# Matching a nanobody to a greasy, charged face of RelE

On the face of RelE considered here, leucines and phenylalanines lie among glutamates and lysines, spread over helices and a neighbouring strand. A binder must cover the greasy side chains without leaving the charged ones cut off from both water and polar partners. The target was the addiction module toxin RelE from Campylobacterales, possibly a single domain of it, and the binder was a nanobody. Every structure and outcome below came from a model's prediction, not from an experiment.

Target sequence: MYKLDFFEEVESDLLALPQDVFEEANNYFKKYMEDPLKYSQKLFNKDDLNLEGYRKTYIANATYRIVIKVEDNITKIVEVVAVGKREDKEIYKEAYKRISINKSK

Starting nanobody: QVQLQESGGGLVQPGGSLTLSCAASGYTGRIILMGWFRQAPGKENEGVAAIGSRDDSTTYADSVKGRFTISRDNAKDTVYLRMNSLKPEDTAIYYCASLGLSYDYGSIDLYWGQGTQVTVSS

A model of the two together, with the target as the first chain:
């Protein structure tokens, strides 16, 4: 089974979700602990946003996204990077920003 | 089994203050987030404030920043929402929510309280 962890900023992401979207996101968090590759799709370097090595899940009829990182080397960890609306690729821009800041820490 | 119990709601005049509390029981793991959501009459449920699992980091909706303060007791199973400078627009049912991750059992669960009514009216 995979252990689950969250970027600090995800707390505010979840607060911003409608209740039913939050519940759907949590159902995917449970699925990630079983098999994160089955329940997510690869992201790529696209539109000046290099998210290669990260993965996404469509939720709420594809109007929201969960962005994750899967570590499967020594320990099996799924790290949730961002959750939010897909509108105008804002979720991918925000995820990229968080990843860049997290690396400089 | 995890249970969330809200209290502290009531009727208050504009400009008044209230403090809500949410007591969690039955946890056997780490709390990732505890927070408050509210639903005003005829509106969608919206997030109000949350307090995080580590350094007690806090997040607020823009509409309540500077007026509301979320905090947690040292036992880490009760959160408080101190609401100052209340406005009629703050009238809603306030729900406590908790996202918990079990140690070593590999489960994550989202819990909701029953809600407590806050009414701001002259």
């Amino acid at each position: 089974m995979y252990k689950l962890d969250f970027f600090e900023e995800v707390e505010s992401d979840l607060l911003a979700l409608p209740q039913d979207v939050f519940e759907e996101a949590n159902n995917y968090f449970k699925k990630y602990m079983e098999d994160p590759l089955k329940y997510s799709q690869k992201l790529f370097n696209k539109d000046d946003l290099n998210l290669e090595g990260y993965r996404k899940t469509y939720i709420a009829n594809a109007t929201y996204r969960i962005v994750i990182k899967v570590e499967d080397n020594i320990t099996k960890i799924v790290e949730v990077v961002a959750v939010g609306k897909r509108e105008d690729k804002e979720i991918y821009k925000e995820a990229y920003k968080r990843i860049s800041i997290n690396k400089s820490k | 089994q995890v249970q969330l119990q809200e209290s502290g709601g009531g009727l208050v005049q504009p400009g008044g203050s209230l403090t809500l509390s949410c007591a969690a029981s039955g946890y056997t793991g780490r709390i990732i987030l505890m927070g408050w959501f509210r639903q005003a009459p005829g509106k969608e449920n919206e997030g109000v404030a949350a307090i995080g699992s580590r350094d007690d980091s806090t997040t607020y909706a823009d509409s309540v920043k500077g007026r509301f303060t979320i905090s947690r007791d040292n036992a880490k199973d009760t959160v408080y929402l101190r609401m100052n400078s209340l406005k009629p627009e703050d009238t809603a049912i306030y729900y406590c929510a908790s996202l918990g991750l079990s140690y070593d059992y590999g489960s994550i669960d989202l819990y909701w309280g029953q809600g407590t009514q806050v009414t701001v009216s002259s």

Residues are numbered sequentially along each chain, not by an antibody scheme. In each round, a script mutated the baseline, meaning the best design so far. All mutations were in the nanobody's binding loops, CDR1 to CDR3.

## Round 1: Thr59→Ser + Leu110→Asn

This pair was predicted to be severely damaging. In the baseline, Thr59 in CDR2 rested on target Ser12 and Leu15, while Leu110 in CDR3 covered target Phe22 and Glu23. The variant had no reliable pose. Both mutations removed nonpolar surface, a plausible cost opposite a leucine and a phenylalanine.

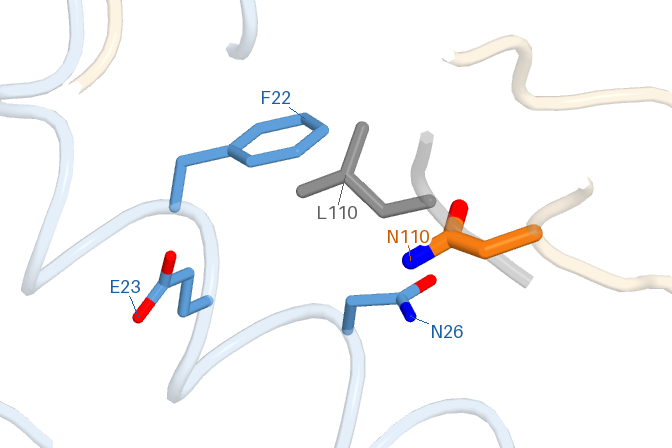
Leu110→Asn beside target Phe22, Glu23 and Asn26, with the old side chain gray, the new one orange and target residues blue. Each close-up shows one of several predicted models, with close polar atoms joined by dashes; only those that persist from model to model count as bonds in the text.

## Round 2: Asp104→Asn + Ile108→Ala

Predicted affinity decreased sharply. Within CDR3, Asp104 had no lasting target contact, but Ile108 nestled among target Leu4, Phe6, Phe29 and Lys30. The model could not place the variant confidently. Alanine would leave much of that hydrophobic space empty, making it the likelier cause.

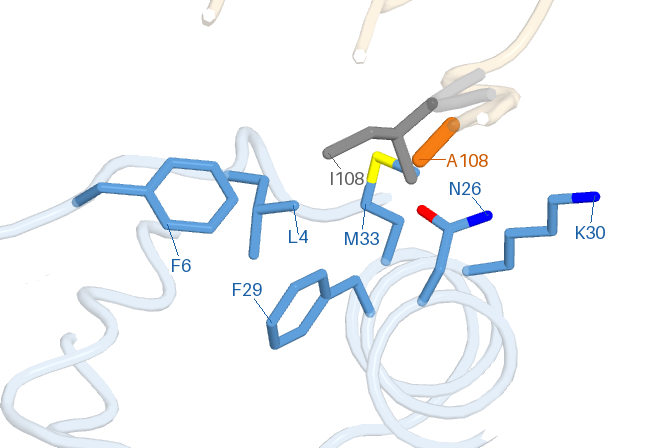
Ile108→Ala among target Leu4, Phe6, Asn26, Phe29, Lys30 and Met33.

## Round 3: Thr59→Asn + Leu110→Ser

By the model, this variant was less likely to bind, and its pose was uncertain. Polar side chains now occupied the positions that had covered target Leu15 and Phe22. As in round 1, lost hydrophobic contact was a reasonable explanation, though neither mutation was tested alone.

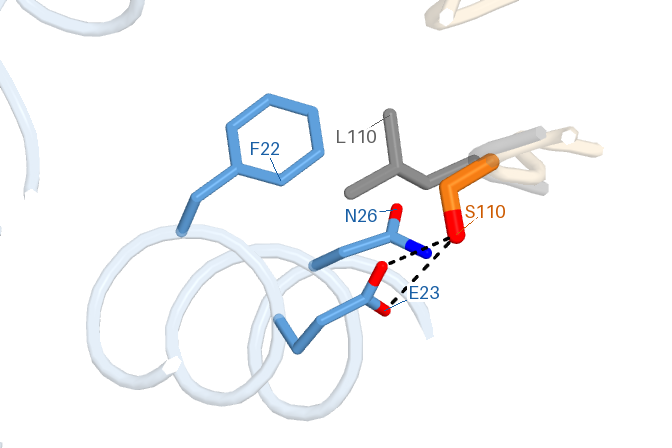
Leu110→Ser near target Phe22, Glu23 and Asn26.

## Round 4: Gly106→Tyr + Leu110→Met

These CDR3 mutations were predicted to be tolerated, with little overall change. Gly106 had only grazed target Met33, whereas tyrosine lay along target Met1, Tyr2 and Lys3. Met110 kept leucine's contacts with target Phe22 and Glu23 and added Asn26, as might suit a flexible nonpolar chain. Binder Tyr105 also gained a backbone-to-backbone hydrogen bond with target Leu4. The extra contacts brought no clear benefit, and the baseline stayed.

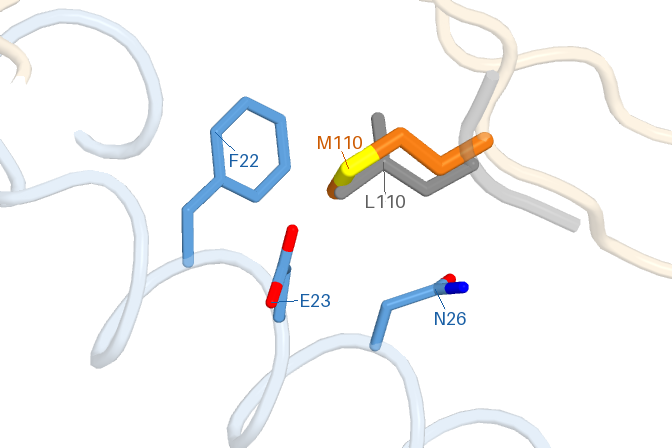
Leu110→Met beside target Phe22, Glu23 and Asn26.

## Round 5: Gly52→Ser + Ile108→Ser

The pair was predicted to diminish binding greatly, and no dependable pose emerged. Gly52 in CDR2 had only brushed target Glu11. The stronger suspect was Ser108, which offered a small hydroxyl-bearing side chain to the target's greasy Leu4, Phe6 and Phe29 cluster.

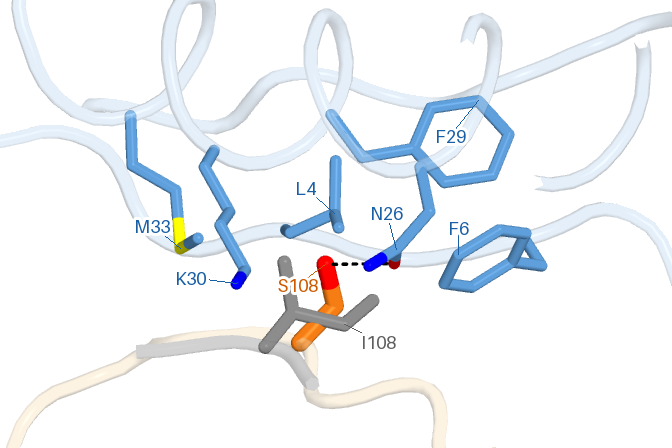
Ile108→Ser among target Leu4, Phe6, Asn26, Phe29, Lys30 and Met33.

## Round 6: Arg54→Ile + Ser57→Ile

Predicted affinity decreased with these CDR2 mutations. Arg54 had made marginal contact with target Asp5, and Ile54 found no steady partner. Ser57 gave up its hydrogen bond to target Glu11, with isoleucine leaning on Glu8 instead. Binder Arg30 also lost its salt bridge to target Asp5. Hydrocarbon was probably a poor substitute for polar groups beside these carboxylates.

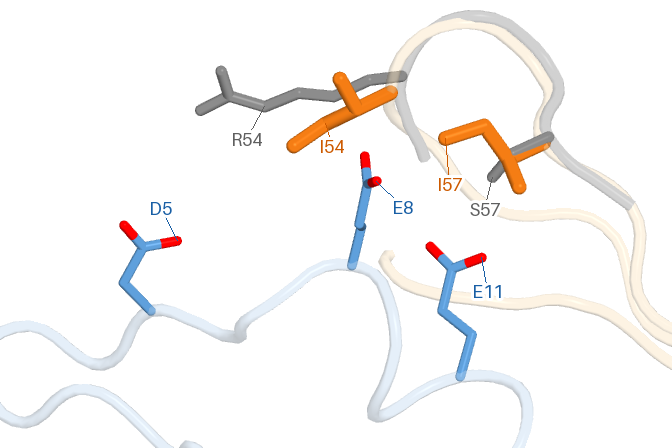
Arg54→Ile and Ser57→Ile with target Asp5, Glu8 and Glu11.

## Round 7: Thr59→Ile + Leu99→Val

The model rated this variant far less likely to bind and gave it no trustworthy pose. Isoleucine added bulk and removed a hydroxyl where Thr59 met target Ser12 and Leu15. Valine shortened Leu99 in CDR3, which had reached target Phe22. Crowding at one site or a gap at the other could have been responsible.

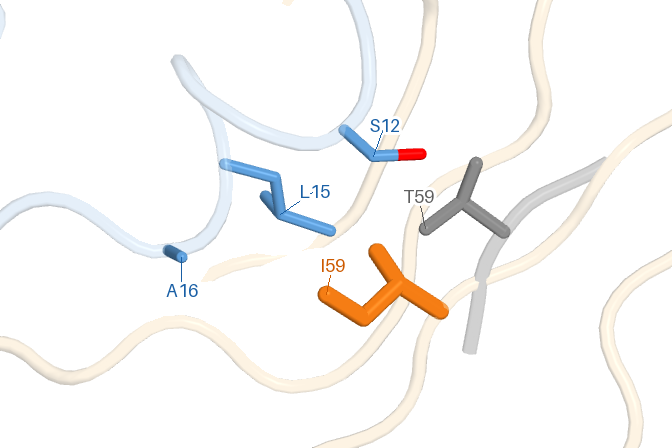
Thr59→Ile near target Ser12, Leu15 and Ala16.

## Round 8: Ile32→Asn + Ser107→Leu

A large loss of binding was predicted, with the pose unresolved. Ile32 in CDR1 had lain against target Phe6, and an amide would be a poorer partner for that ring. Ser107 in CDR3 had scarcely reached target Met33, but a bulky leucine there might have disturbed the loop.

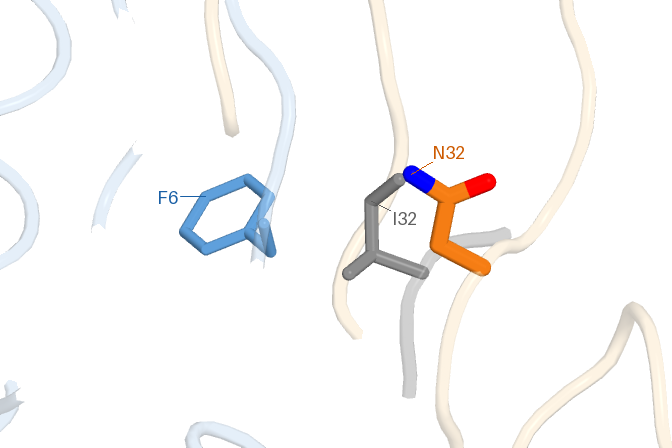
Ile32→Asn near target Phe6, with the variant overlaid on the earlier design's pose.

## Round 9: Ile32→Val + Ser53→Gly

This combination was predicted to be advantageous and became the baseline. Val32 kept the contact with target Phe6 using a smaller, still hydrophobic side chain. Ser53 in CDR2 had formed a backbone hydrogen bond to target Glu11, while Gly53 made no steady contact. These contacts did not explain the gain, although glycine's backbone freedom may have let the loop settle differently.

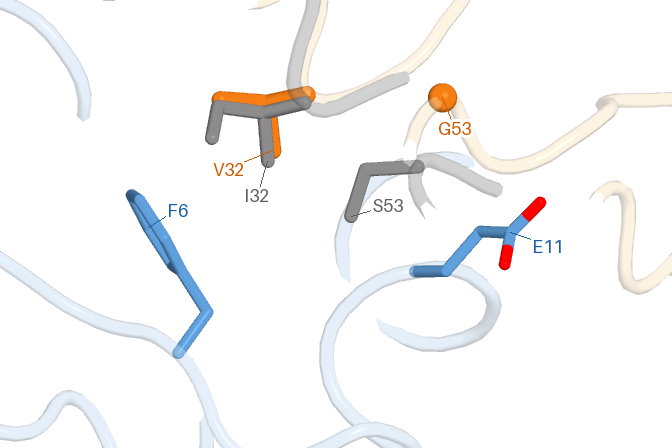
Ile32→Val and Ser53→Gly with target Phe6 and Glu11.

## Round 10: Gly52→Ala + Leu101→Ala

Predicted affinity fell steeply, and the model found no convincing pose. Ala52 added a methyl group near target Glu11 without offering a side-chain hydrogen bond. In CDR3, Ala101 removed most of the side chain that had touched target Met33. Either could have contributed.

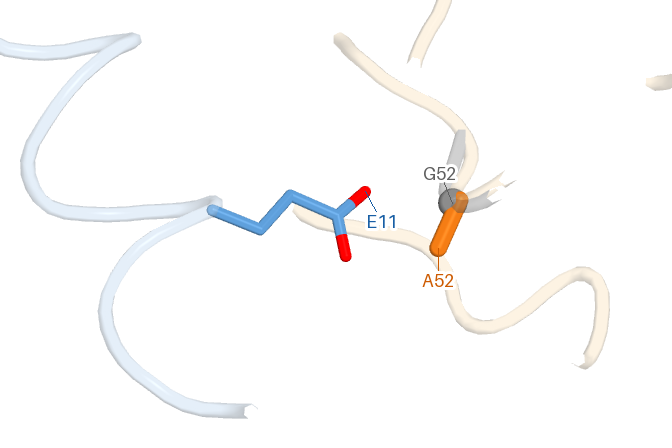
Gly52→Ala near target Glu11, with the variant superimposed on the earlier design's pose.

## Round 11: Ile108→Leu + Asp109→Thr

These mutations were predicted to be highly damaging. In this baseline, Ile108 touched target Leu4, Phe6, Phe29, Lys30 and Met33, and its backbone hydrogen-bonded to Asn26. Neighbouring Asp109 formed a salt bridge with target Lys30. The variant could not be placed reliably. Leucine kept the volume but moved the branch point, and threonine removed the charge, so shape, electrostatics or both may have suffered.

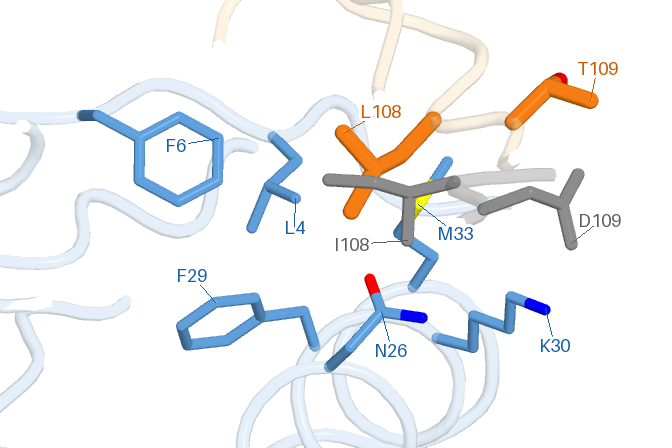
Ile108→Leu and Asp109→Thr with target Leu4, Phe6, Asn26, Phe29, Lys30 and Met33.

## Round 12: Val32→Pro + Leu99→Val

By the model, binding became much less likely, and no firm pose remained. Proline could have distorted CDR1 where Val32 met target Phe6. Leu99→Val had now appeared in two heavy losses, hinting that leucine's reach toward target Phe22 mattered, though both times another mutation accompanied it.

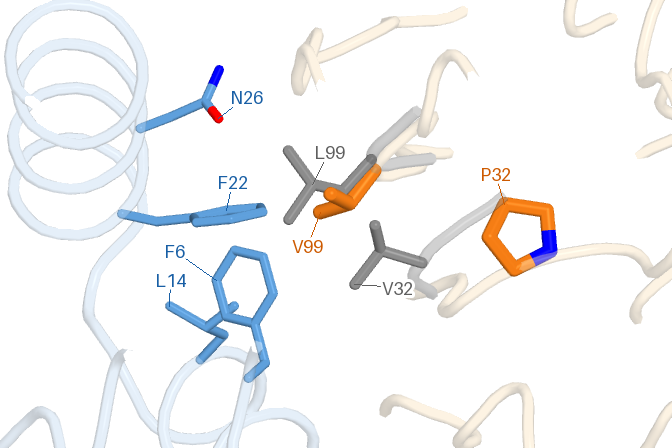
Val32→Pro and Leu99→Val with target Phe6, Leu14, Phe22 and Asn26.

## Round 13: Asp55→Glu + Leu110→Phe

The pair was predicted to diminish binding drastically, leaving the pose in doubt. Asp55 in CDR2 sat close to the like-charged target Glu8, and glutamate preserved that negative charge. Leu110 had fitted against target Phe22, Glu23 and Asn26, where a rigid ring may have been too bulky.

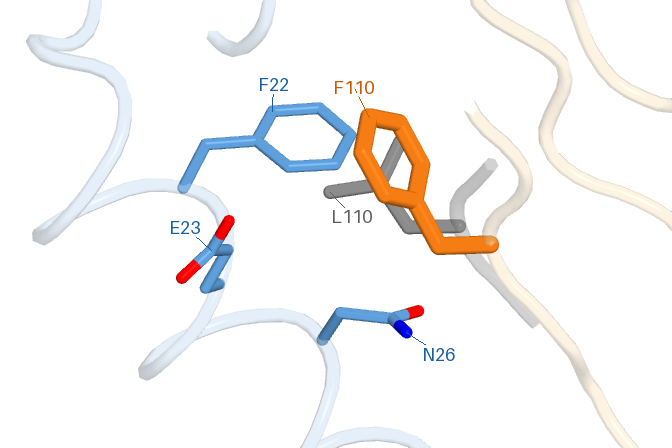
Leu110→Phe beside target Phe22, Glu23 and Asn26.

## Round 14: Ser57→Asn + Leu110→Phe

Predicted affinity again decreased greatly, without a credible pose. Asparagine can donate hydrogen bonds, but might not have reproduced the one from Ser57 to target Glu11. A second loss with Phe110, alongside a different mutation, strengthened the suspicion that the ring fitted poorly against the target helix.

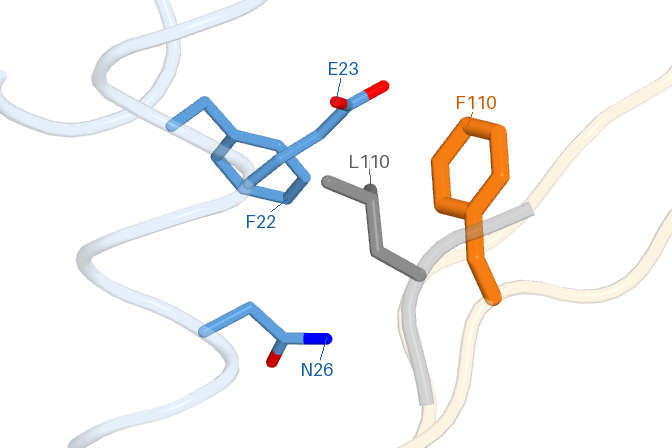
Leu110→Phe with target Phe22, Glu23 and Asn26.

## Round 15: Gly52→Ser + Ser107→Thr

Together these were predicted to boost binding, and both were carried forward. Ser52 hydrogen-bonded to target Glu11, which glycine had only skimmed. Thr107 lightly touched target Lys30 as well as Met33. Binder Tyr103 gained contacts with target Lys3 and Met33, plus a hydrogen bond to the Leu4 backbone. These additions apparently outweighed losing the links from binder Arg30 to target Asp5 and from binder Ser57 to target Glu11.

Gly52→Ser had also appeared in round 5, on an earlier baseline, which pointed further toward Ile108→Ser as the cause of that loss.

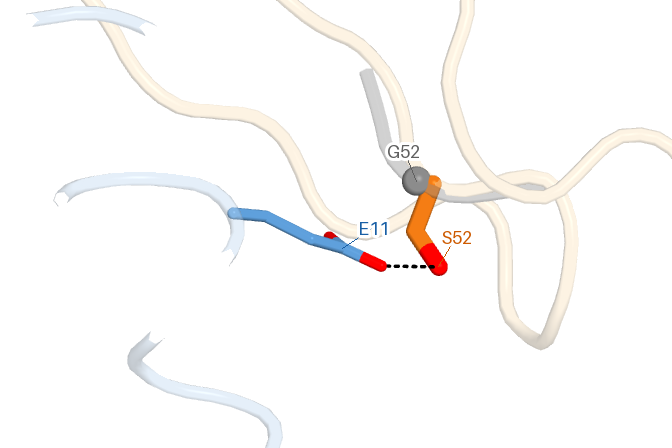
Gly52→Ser beside target Glu11.

## Round 16: Arg54→Trp + Thr59→Leu

This variant was predicted to bind far more weakly, and its placement was uncertain. Arg54 had by now formed a salt bridge with target Asp5, which tryptophan could not supply. Leu59 brought extra bulk to target Ser12 and Leu15. Smaller, more polar and greasier replacements for Thr59 had all accompanied losses, suggesting a need for its particular size and chemistry.

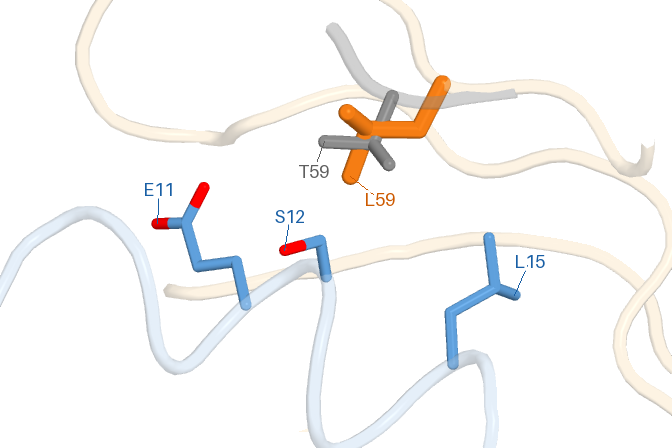
Thr59→Leu near target Glu11, Ser12 and Leu15.

## Round 17: Ile108→Met + Leu110→Tyr

The model predicted severe damage and settled on no pose with confidence. Methionine lacked the compact branching that Ile108 presented to target Leu4, Phe6 and Phe29. Tyrosine put another large ring where Leu110 had met target Phe22, Glu23 and Asn26. Hydrophobicity alone seemed insufficient in this region.

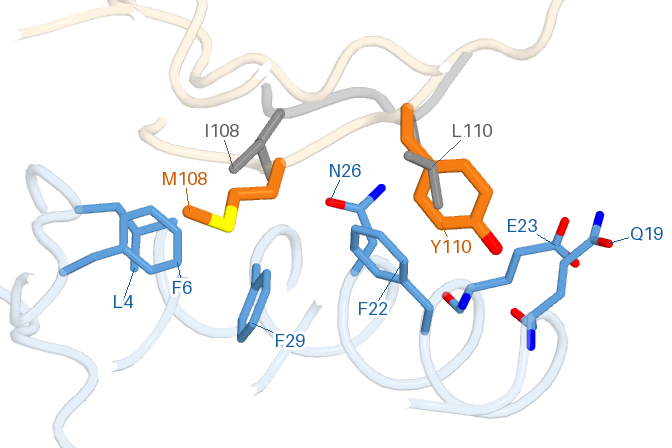
Ile108→Met and Leu110→Tyr with target Leu4, Phe6, Gln19, Phe22, Glu23, Asn26 and Phe29, the variant laid over the earlier design's pose.

## Round 18: Leu33→Met + Leu101→Val

Predicted affinity increased, making this the new baseline. In CDR1, binder Met33 retained leucine's contact with target Glu11 and also reached Leu14, plausibly through its longer, flexible chain. Val101 still touched target Met33 despite being smaller, and binder Tyr103 added a contact with target Met1. The benefit could not be assigned to either mutation alone.

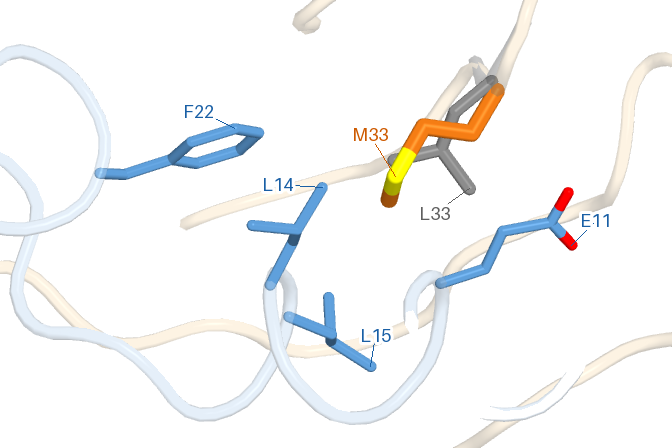
Leu33→Met among target Glu11, Leu14, Leu15 and Phe22.

## Round 19: Val101→Arg + Leu110→Val

These mutations were predicted to diminish binding sharply, and no reliable pose was found. Arginine brought a long, charged side chain to the nonpolar contact with target Met33. Valine at 110 may have been too short to cover target Phe22, Glu23 and Asn26.

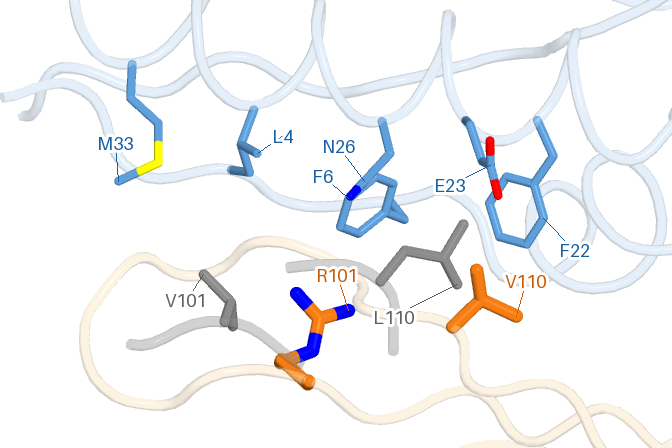
Val101→Arg and Leu110→Val with target Leu4, Phe6, Phe22, Glu23, Asn26 and Met33.

## The resulting design

The best design came from round 18 and carried Ile32→Val + Leu33→Met + Gly52→Ser + Ser53→Gly + Leu101→Val + Ser107→Thr. It was predicted to bind far better than the starting nanobody, with a confidently modelled interface.

Final sequence: QVQLQESGGGLVQPGGSLTLSCAASGYTGRIVMMGWFRQAPGKENEGVAAISGRDDSTTYADSVKGRFTISRDNAKDTVYLRMNSLKPEDTAIYYCASLGVSYDYGTIDLYWGQGTQVTVSS

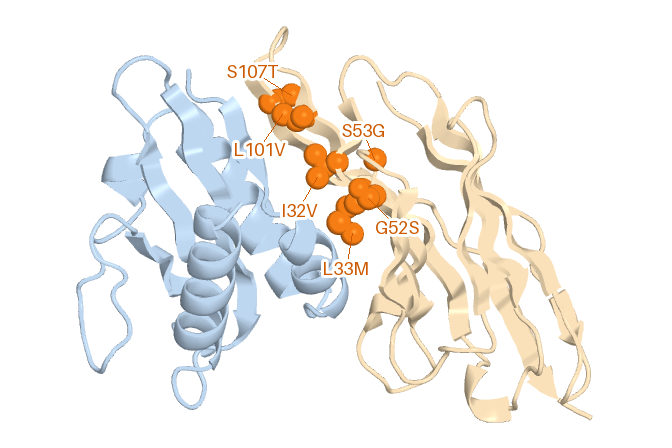
The whole final complex, with the target pale blue, the binder pale orange and side chains that differ from the start as orange spheres.

## What this target wants from a binder

The predictions favored closely fitted aliphatic side chains over the target's hydrophobic patches. Binder Ile108 filled the cluster around target Leu4, Phe6 and Phe29, and every replacement accompanied a large loss. Position 110 suited leucine, or flexible methionine, against target Phe22. Valines at binder 32 and 101 sufficed for target Phe6 and Met33, while methionine at binder 33 reached target Leu14. Threonine was favored at 59, opposite target Ser12 and Leu15.

Around these patches, the model favored polar partners: binder Ser52 for target Glu11, binder Asp109 for target Lys30, and binder Tyr103 for the target Leu4 backbone. The unmutated framework also contributed, with Phe37 on target Leu15 and Phe22, and Asn45 and Trp112 hydrogen-bonding to target Gln19 and Glu23, respectively.

The predictions argued against aromatic, short or polar residues at binder 110, asparagine or proline at 32, alanine or arginine at 101, shortening Leu99, and making CDR2 greasier beside the target's carboxylates. Because all mutations came in pairs, each preference remains an inference, strongest where it recurred with different partners.